The binder covered a largely helical surface of Streptomyces dihydropteroate synthase, an enzyme of folate synthesis. This surface combined aromatic and aliphatic side chains with a stretch rich in alanine and several charged residues.

Target sequence: MISLTDLVDLARRFESDLSLPVDLLRVGNRKIDVDATPAIMGCVNLSQDSKYRESIATSTGSAIRKGCILAAQGADIVDIGAESSNPRTVQVTAREQISALVPVVKELAEQGISVSIETYEPAVARSCLEAGALLLNYSGGLASDGDIFRIVADHQATIILCHVEGENSRDVSAKGVDEDPIPEMLEYFNRRVEHARSMGVDRIVIDPGIGFSHEGSVSANVRIHYQARTLLNTFRLRRIGLPICHALPHAFSLFEDEFRSAEGFFTVLAHLGGTGIYRTHEVPRIRAILAALQALDPQTLRSGQDRVDRPVNSF

The starting design was a 65-residue minibinder that met this surface with two helices.

Starting sequence: SGMSDEDKEILKFILQASLLALQAGLEYYNEKPPDGDESGEVAEIKRELRDFISEAQRMLARLDS

Predicted complex (target, then binder):
Amino acid sequence: MISLTDLVDLARRFESDLSLPVDLLRVGNRKIDVDATPAIMGCVNLSQDSKYRESIATSTGSAIRKGCILAAQGADIVDIGAESSNPRTVQVTAREQISALVPVVKELAEQGISVSIETYEPAVARSCLEAGALLLNYSGGLASDGDIFRIVADHQATIILCHVEGENSRDVSAKGVDEDPIPEMLEYFNRRVEHARSMGVDRIVIDPGIGFSHEGSVSANVRIHYQARTLLNTFRLRRIGLPICHALPHAFSLFEDEFRSAEGFFTVLAHLGGTGIYRTHEVPRIRAILAALQALDPQTLRSGQDRVDRPVNSF
Amino acid sequence: SGMSDEDKEILKFILQASLLALQAGLEYYNEKPPDGDESGEVAEIKRELRDFISEAQRMLARLDS
């Protein structure tokens, strides 16, 4: 079970990782020090299959409006997907995804909003980057890496590399609470980052993939323990030297009718674990929580700097 | 729902850690001068924090009943 004593022991055991630097988050012409100012990624979902219904957009116009609202609320990046990552949902063809995404991407980019596209389809990635997207939120397995990395390099885009556990990403050992997830993730990211760099990709973010891990395939207890453990241990991934993103969990089985509050609570764990980029459906809430947590950071207290006193119009 | 004792302990820890940190953060913002908030951002942060703290307190009360 997670306790204050466990947190102290974790920090002591891996003390040398706590202060390791990570690269700036580079998005278009922007450079963000995510240790000083955590980045917020707001979500727009064009798929009807999401349980998070408030993120669903049913038309091009409503998707553009949601993206603009998220940016005005303080999102540094607007992340858009047209297909659910859940394999139990209806697949959306690359042509259908392009038709839905490109008009939205083009309009948001013209307004100066930094747009991320969630896809693993090379044709979708190419069309959206051509339309003005600046980031690719890449949740695909290794088979697409060659095509995806070439496309990203050609556009000088930022890629978010998502950890996909082996061939069976739906099953973590029943011993998941006792298993340390970080050594495998370090090996995984070292290999994929080296591959991406070898193909000319130089703007890389890593994502441990906890938002989609084990969805519907393991007990809620095992999944929640894995997510919480990985959030708290995130700082150990600083050894890669790259900014770290998390899609904040909802833990529907734990929070039930309060599931909209879940992201806020997991933000506290993510912040304690040193997360730099927060993918959220609740931008105003997460912004406020991060501002509060930053105000209590010893570095912030010594400097007098907090999130609210910084300019919010950085794109 | 049939929440296990282990799940209740995780949720309770998350709620308690959140309350401790965010109540202290809200107090920090409560001490800021109100006439220095030209954009309304401090007021928005305080509102979101108060709402979130209330949510955490309600959920803790449900776990203890």

All structures, and all judgments of whether an edit strengthened, weakened or preserved binding, were computed rather than measured. Each mutant was built on and compared with the best design so far, called the reference. Edits always refer to binder residues.

The first mutant was F13->K + M59->I. F13, in helix 1, had rested on target I2 and S3, and M59, in helix 2, on target F255, E258 and F265. Predicted affinity turned out lower, and the starting design remained the reference. K13 only grazed target I2, I59 lost F255, and binder E6 lost its hydrogen bond to target N221. Reduced nonpolar contact on both helices was a likely cause, though neither edit was tested alone.

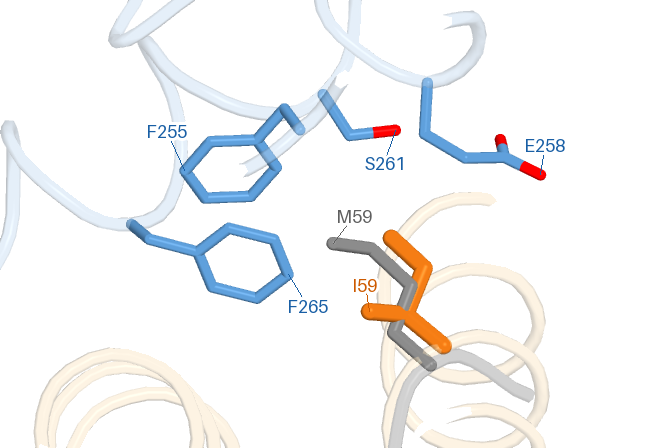
M59->I, with the old side chain in gray, the new one in orange, and target F255, E258, S261 and F265 in blue. Throughout, dashed lines are the polar contacts of just the one model drawn; only those that persist from model to model count as bonds in the text.

L49->E changed a helix 2 leucine that had lain against target A288 and A292. The binder bearing it was predicted to stick far worse than the reference. It could not be placed reliably on the target. Alanines offer a carboxylate no partner, so burying a charge against them was probably too costly.

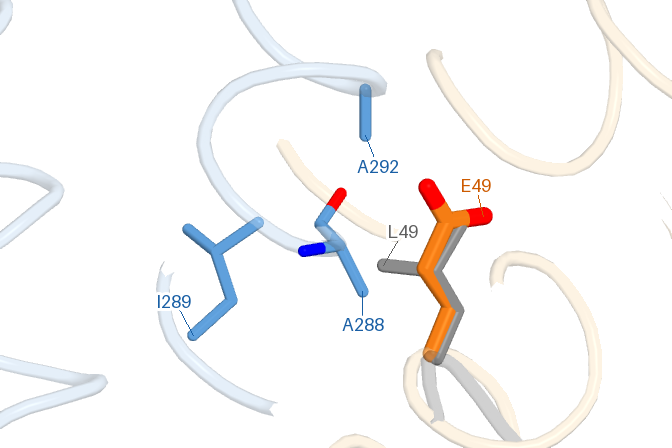
L49->E beside target A288, I289 and A292.

S18->V replaced a helix 1 serine that had sat against target F265. Calculations indicated that it strongly disfavored complex formation. V18 kept F265 and reached target V268, but binder E6 and D7 lost target N221, and binder E9 lost target M1. A branched side chain may have been too bulky here, displacing the start of the helix.

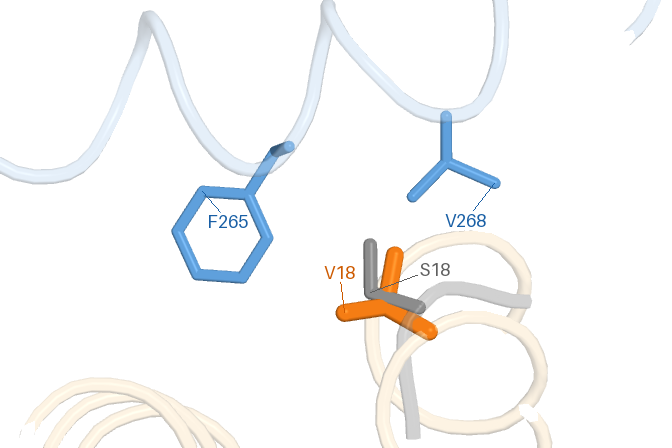
S18->V with target F265 and V268.

In P33->W + R62->K, the loop proline had made no steady target contact, while R62, in helix 2, had formed salt bridges with target D257 and E258. With these edits in place, the binder was predicted to bind more tightly, and this mutant became the reference. W33 only brushed target D309, and K62 had no lasting partner, so the contacts did not explain the gain.

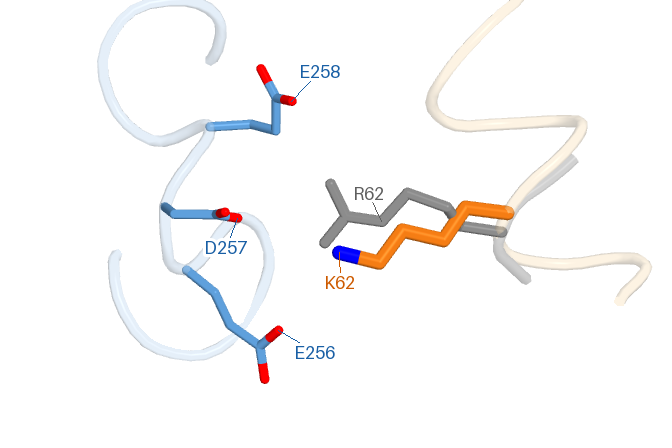
R62->K near target E256, D257 and E258.

I14->V + Y29->Q + E48->S involved both helices. I14 had touched target F265 and L269, Y29 had touched A291, and E48 had lain along P284, R285 and A288, forming a salt bridge with R285. Checked in silico, the mutant looked like a large downgrade. V14 kept only F265, Q29 and S48 made glancing contacts, and the salt bridge disappeared. The loss of both packing and charge pairing probably mattered, but no single edit could be blamed.

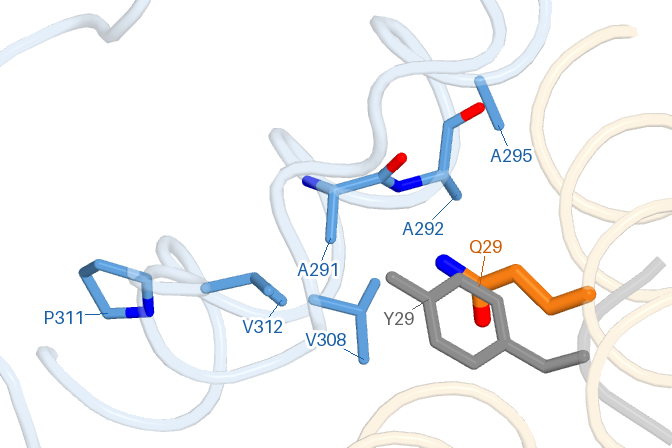
Y29->Q among target A291, A292, A295, V308, P311 and V312.

L11->M altered a helix 1 leucine that had leaned on target L254 and F255. It made predicted binding essentially no different and was not kept. M11 touched the same residues, suggesting that a flexible nonpolar side chain of similar size could do the same job.

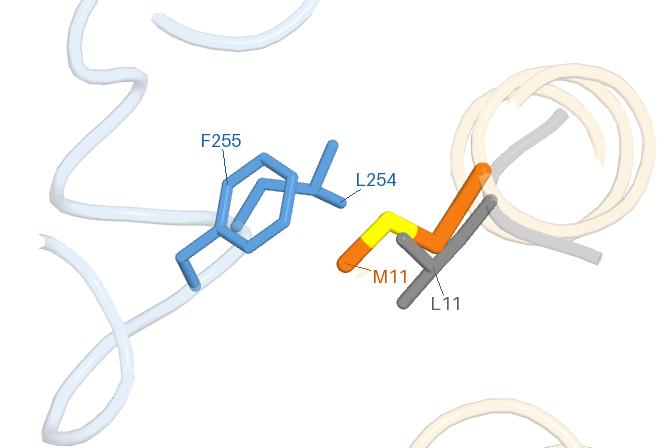
L11->M beside target L254 and F255.

E44->F replaced a helix 2 glutamate that had just reached target P284. Computed affinity turned out higher, and the edit joined the reference. F44 settled against target P284 and R287, and binder I14 gained target F266, although binder D7 and E48 lost some packing. The ring probably helped by covering the proline and the nonpolar part of the arginine side chain.

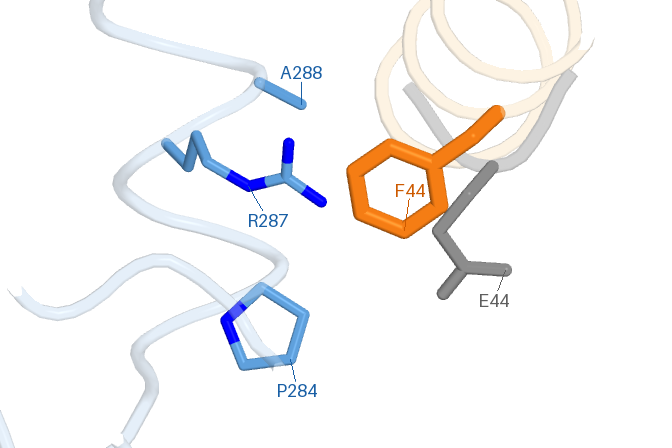
E44->F with target P284, R287 and A288.

In S1->H + L20->A + F52->M, the terminal S1 had grazed target E256, and L20, in helix 1, had lacked a steady target partner. F52, in helix 2, had nestled among target S261, G264, F265, R285 and I289. This mutant was predicted to stick about as well as the reference and was set aside. H1 and A20 made no regular contact, while M52 kept all the ring's partners except S261. Methionine apparently filled that site adequately.

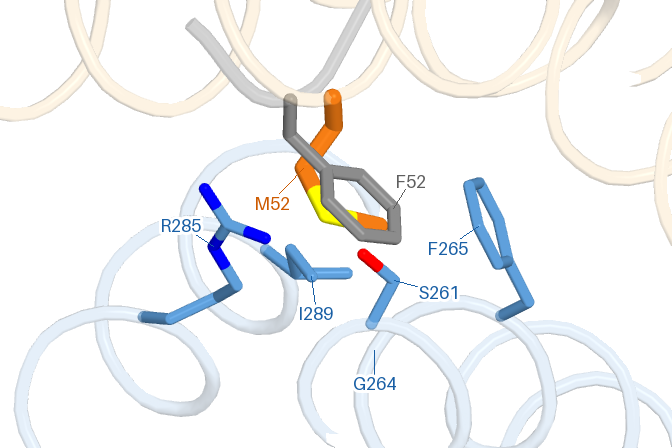
F52->M among target S261, G264, F265, R285 and I289.

L11->V + Y28->F + K32->E lay entirely in helix 1. L11 had touched target L254 and F255, Y28 had touched A295 and hydrogen-bonded to D306, and K32 had formed a salt bridge with D306. Calculations indicated that the combination disfavored complex formation. V11 lost L254, F28 lay on A295 and L301 without the hydrogen bond, and E32 lost steady contact. Removing the partners of target D306 and placing a like charge nearby plausibly hurt, as might the shorter side chain at position 11.

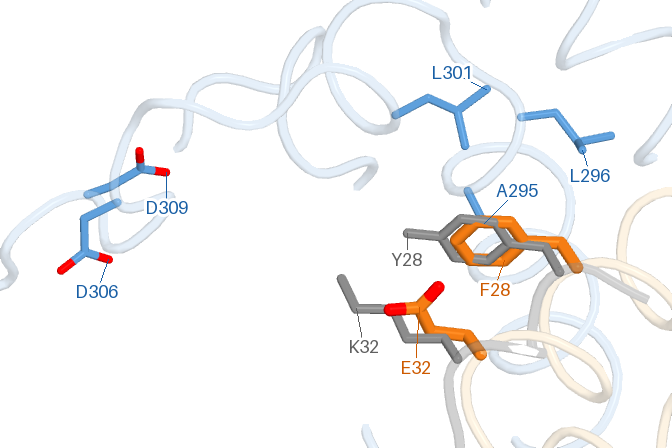
Y28->F + K32->E near target A295, L296, L301, D306 and D309.

In S18->I + G25->A + F52->M, S18 had touched target F265, G25 in helix 1 had skimmed A292 and L296, and F52 had occupied its site around F265 and I289. Once edited, the binder was expected to bind far more loosely. I18 added target V268, A25 met A292 and M52 lost S261, while binder I14 lost target F266 and binder L22 lost target I289 and L293. Given the earlier valine result, crowding at position 18 was the leading suspect, though A25 might have contributed.

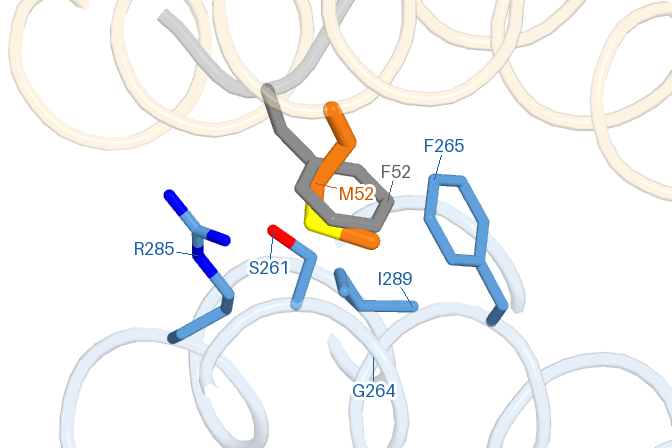
F52->M in this mutant, with target S261, G264, F265, R285 and I289.

Next came L11->K + L22->F + D51->S. In helix 1, L11 had contacted target L254 and F255, and L22 had contacted I289 and L293; in helix 2, D51 had grazed R285. Checked in silico, this looked like an upgrade, and all three edits entered the reference. K11 kept the leucine's contacts and added a hydrogen bond to the backbone of target L254. F22 lay against target F265, V268 and I289, S51 still grazed R285, and binder S18 gained a hydrogen bond to the F265 backbone. The aromatic packing and new hydrogen bonds may each have helped, but their effects were not separated.

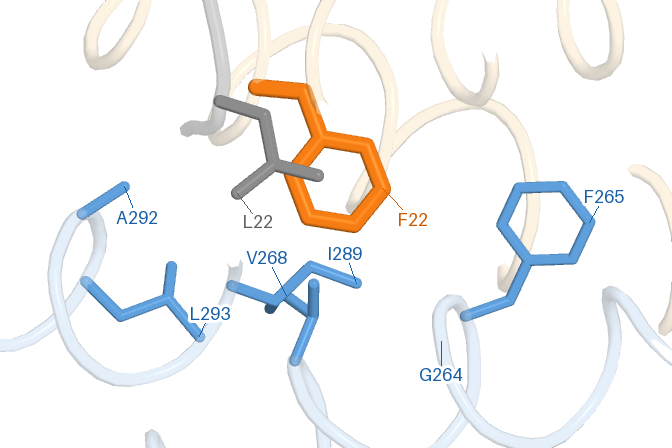
L22->F among target G264, F265, V268, I289, A292 and L293.

E9->V + F52->R changed a helix 1 glutamate that had brushed target M1, along with the ring seated among target S261, G264, F265, R285 and I289. The pair made predicted binding much weaker. No dependable bound arrangement emerged. The likelier cause was R52, which would put a positive charge into a largely nonpolar site beside target R285.

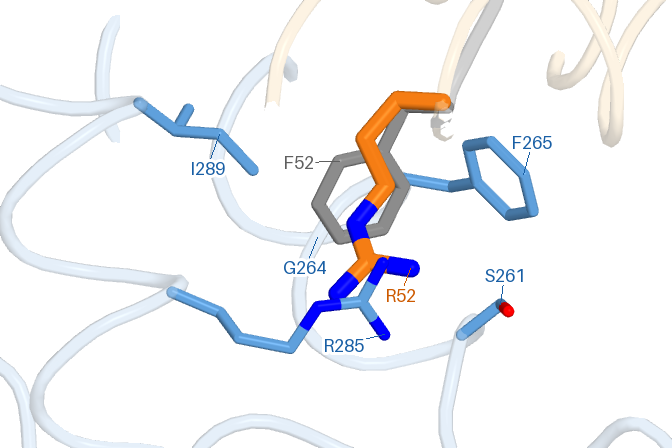
F52->R laid onto the reference's pose, with target S261, G264, F265, R285 and I289.

In E6->W + K11->E + A21->L, all on helix 1, E6 had lightly touched target N221 and H225, K11 had engaged L254 and F255, and A21 had rested on V268. Modelled affinity turned out lower. W6 reached target M1 and L21 shifted to target L293, while E11 lost F255 and the backbone hydrogen bond. Binder S18 also lost its hydrogen bond, and binder M59 lost target E258 and F265. A carboxylate cannot replace lysine as a donor, which may explain part of the decline; the larger leucine may also have shifted the helix.

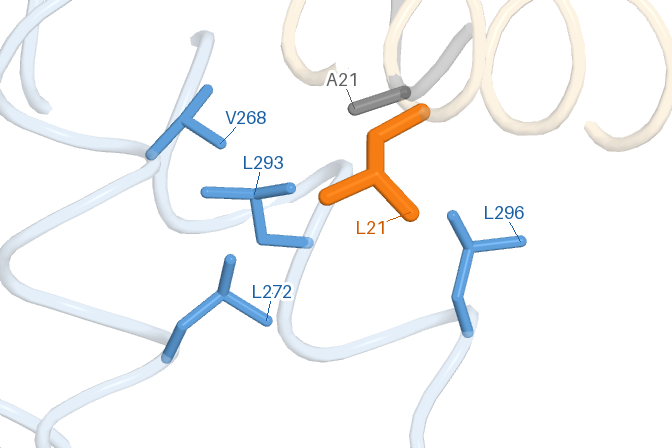
A21->L beside target V268, L272, L293 and L296.

Y28->V + F52->L replaced a tyrosine that had covered target A295 and L296 and the phenylalanine in the site around F265 and I289. The binder bearing them was predicted to stick about as well as the reference, which was retained. V28 made only faint contacts, and L52 kept just target R285 and I289. Neither ring seemed essential, although the contacts did not explain why the lost packing cost so little.

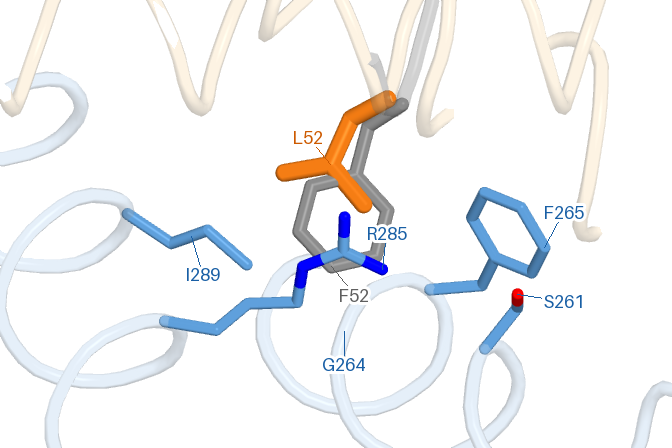
F52->L with target S261, G264, F265, R285 and I289.

The best design overall carried L11->K + L22->F + P33->W + E44->F + D51->S + R62->K. Its interface was modelled with confidence, and it was predicted to bind far better than the start.

Final sequence: SGMSDEDKEIKKFILQASLLAFQAGLEYYNEKWPDGDESGEVAFIKRELRSFISEAQRMLAKLDS

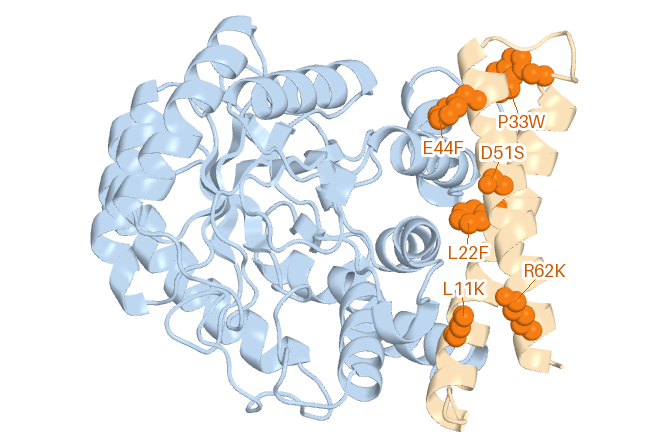
The whole final complex, with the target in pale blue, the binder in pale orange, and side chains that differ from the start as orange spheres.

The predictions favored a nonpolar core around target F265, supplied by binder I14, L15, F22, F52, A56 and M59, with a small serine at position 18 hydrogen-bonding to the target backbone. Position 52 accepted phenylalanine, methionine or leucine in the combinations tried. Along the target's alanine-rich helix, the predictions favored leucine at binder position 49 and phenylalanine at 44, the only gain traced to a single edit.

Toward the edges, the favored design placed F13 on the target's N-terminus and paired binder E41, E48 and R58 with target R287, R285 and E258, respectively. Position 11 appeared to suit a side chain that covered target L254 and F255, with lysine also able to donate a hydrogen bond. The predictions argued against charge in the nonpolar sites at 49 and probably 52, against beta-branched residues at 18, and against trimming positions 14, 29 and 48 together.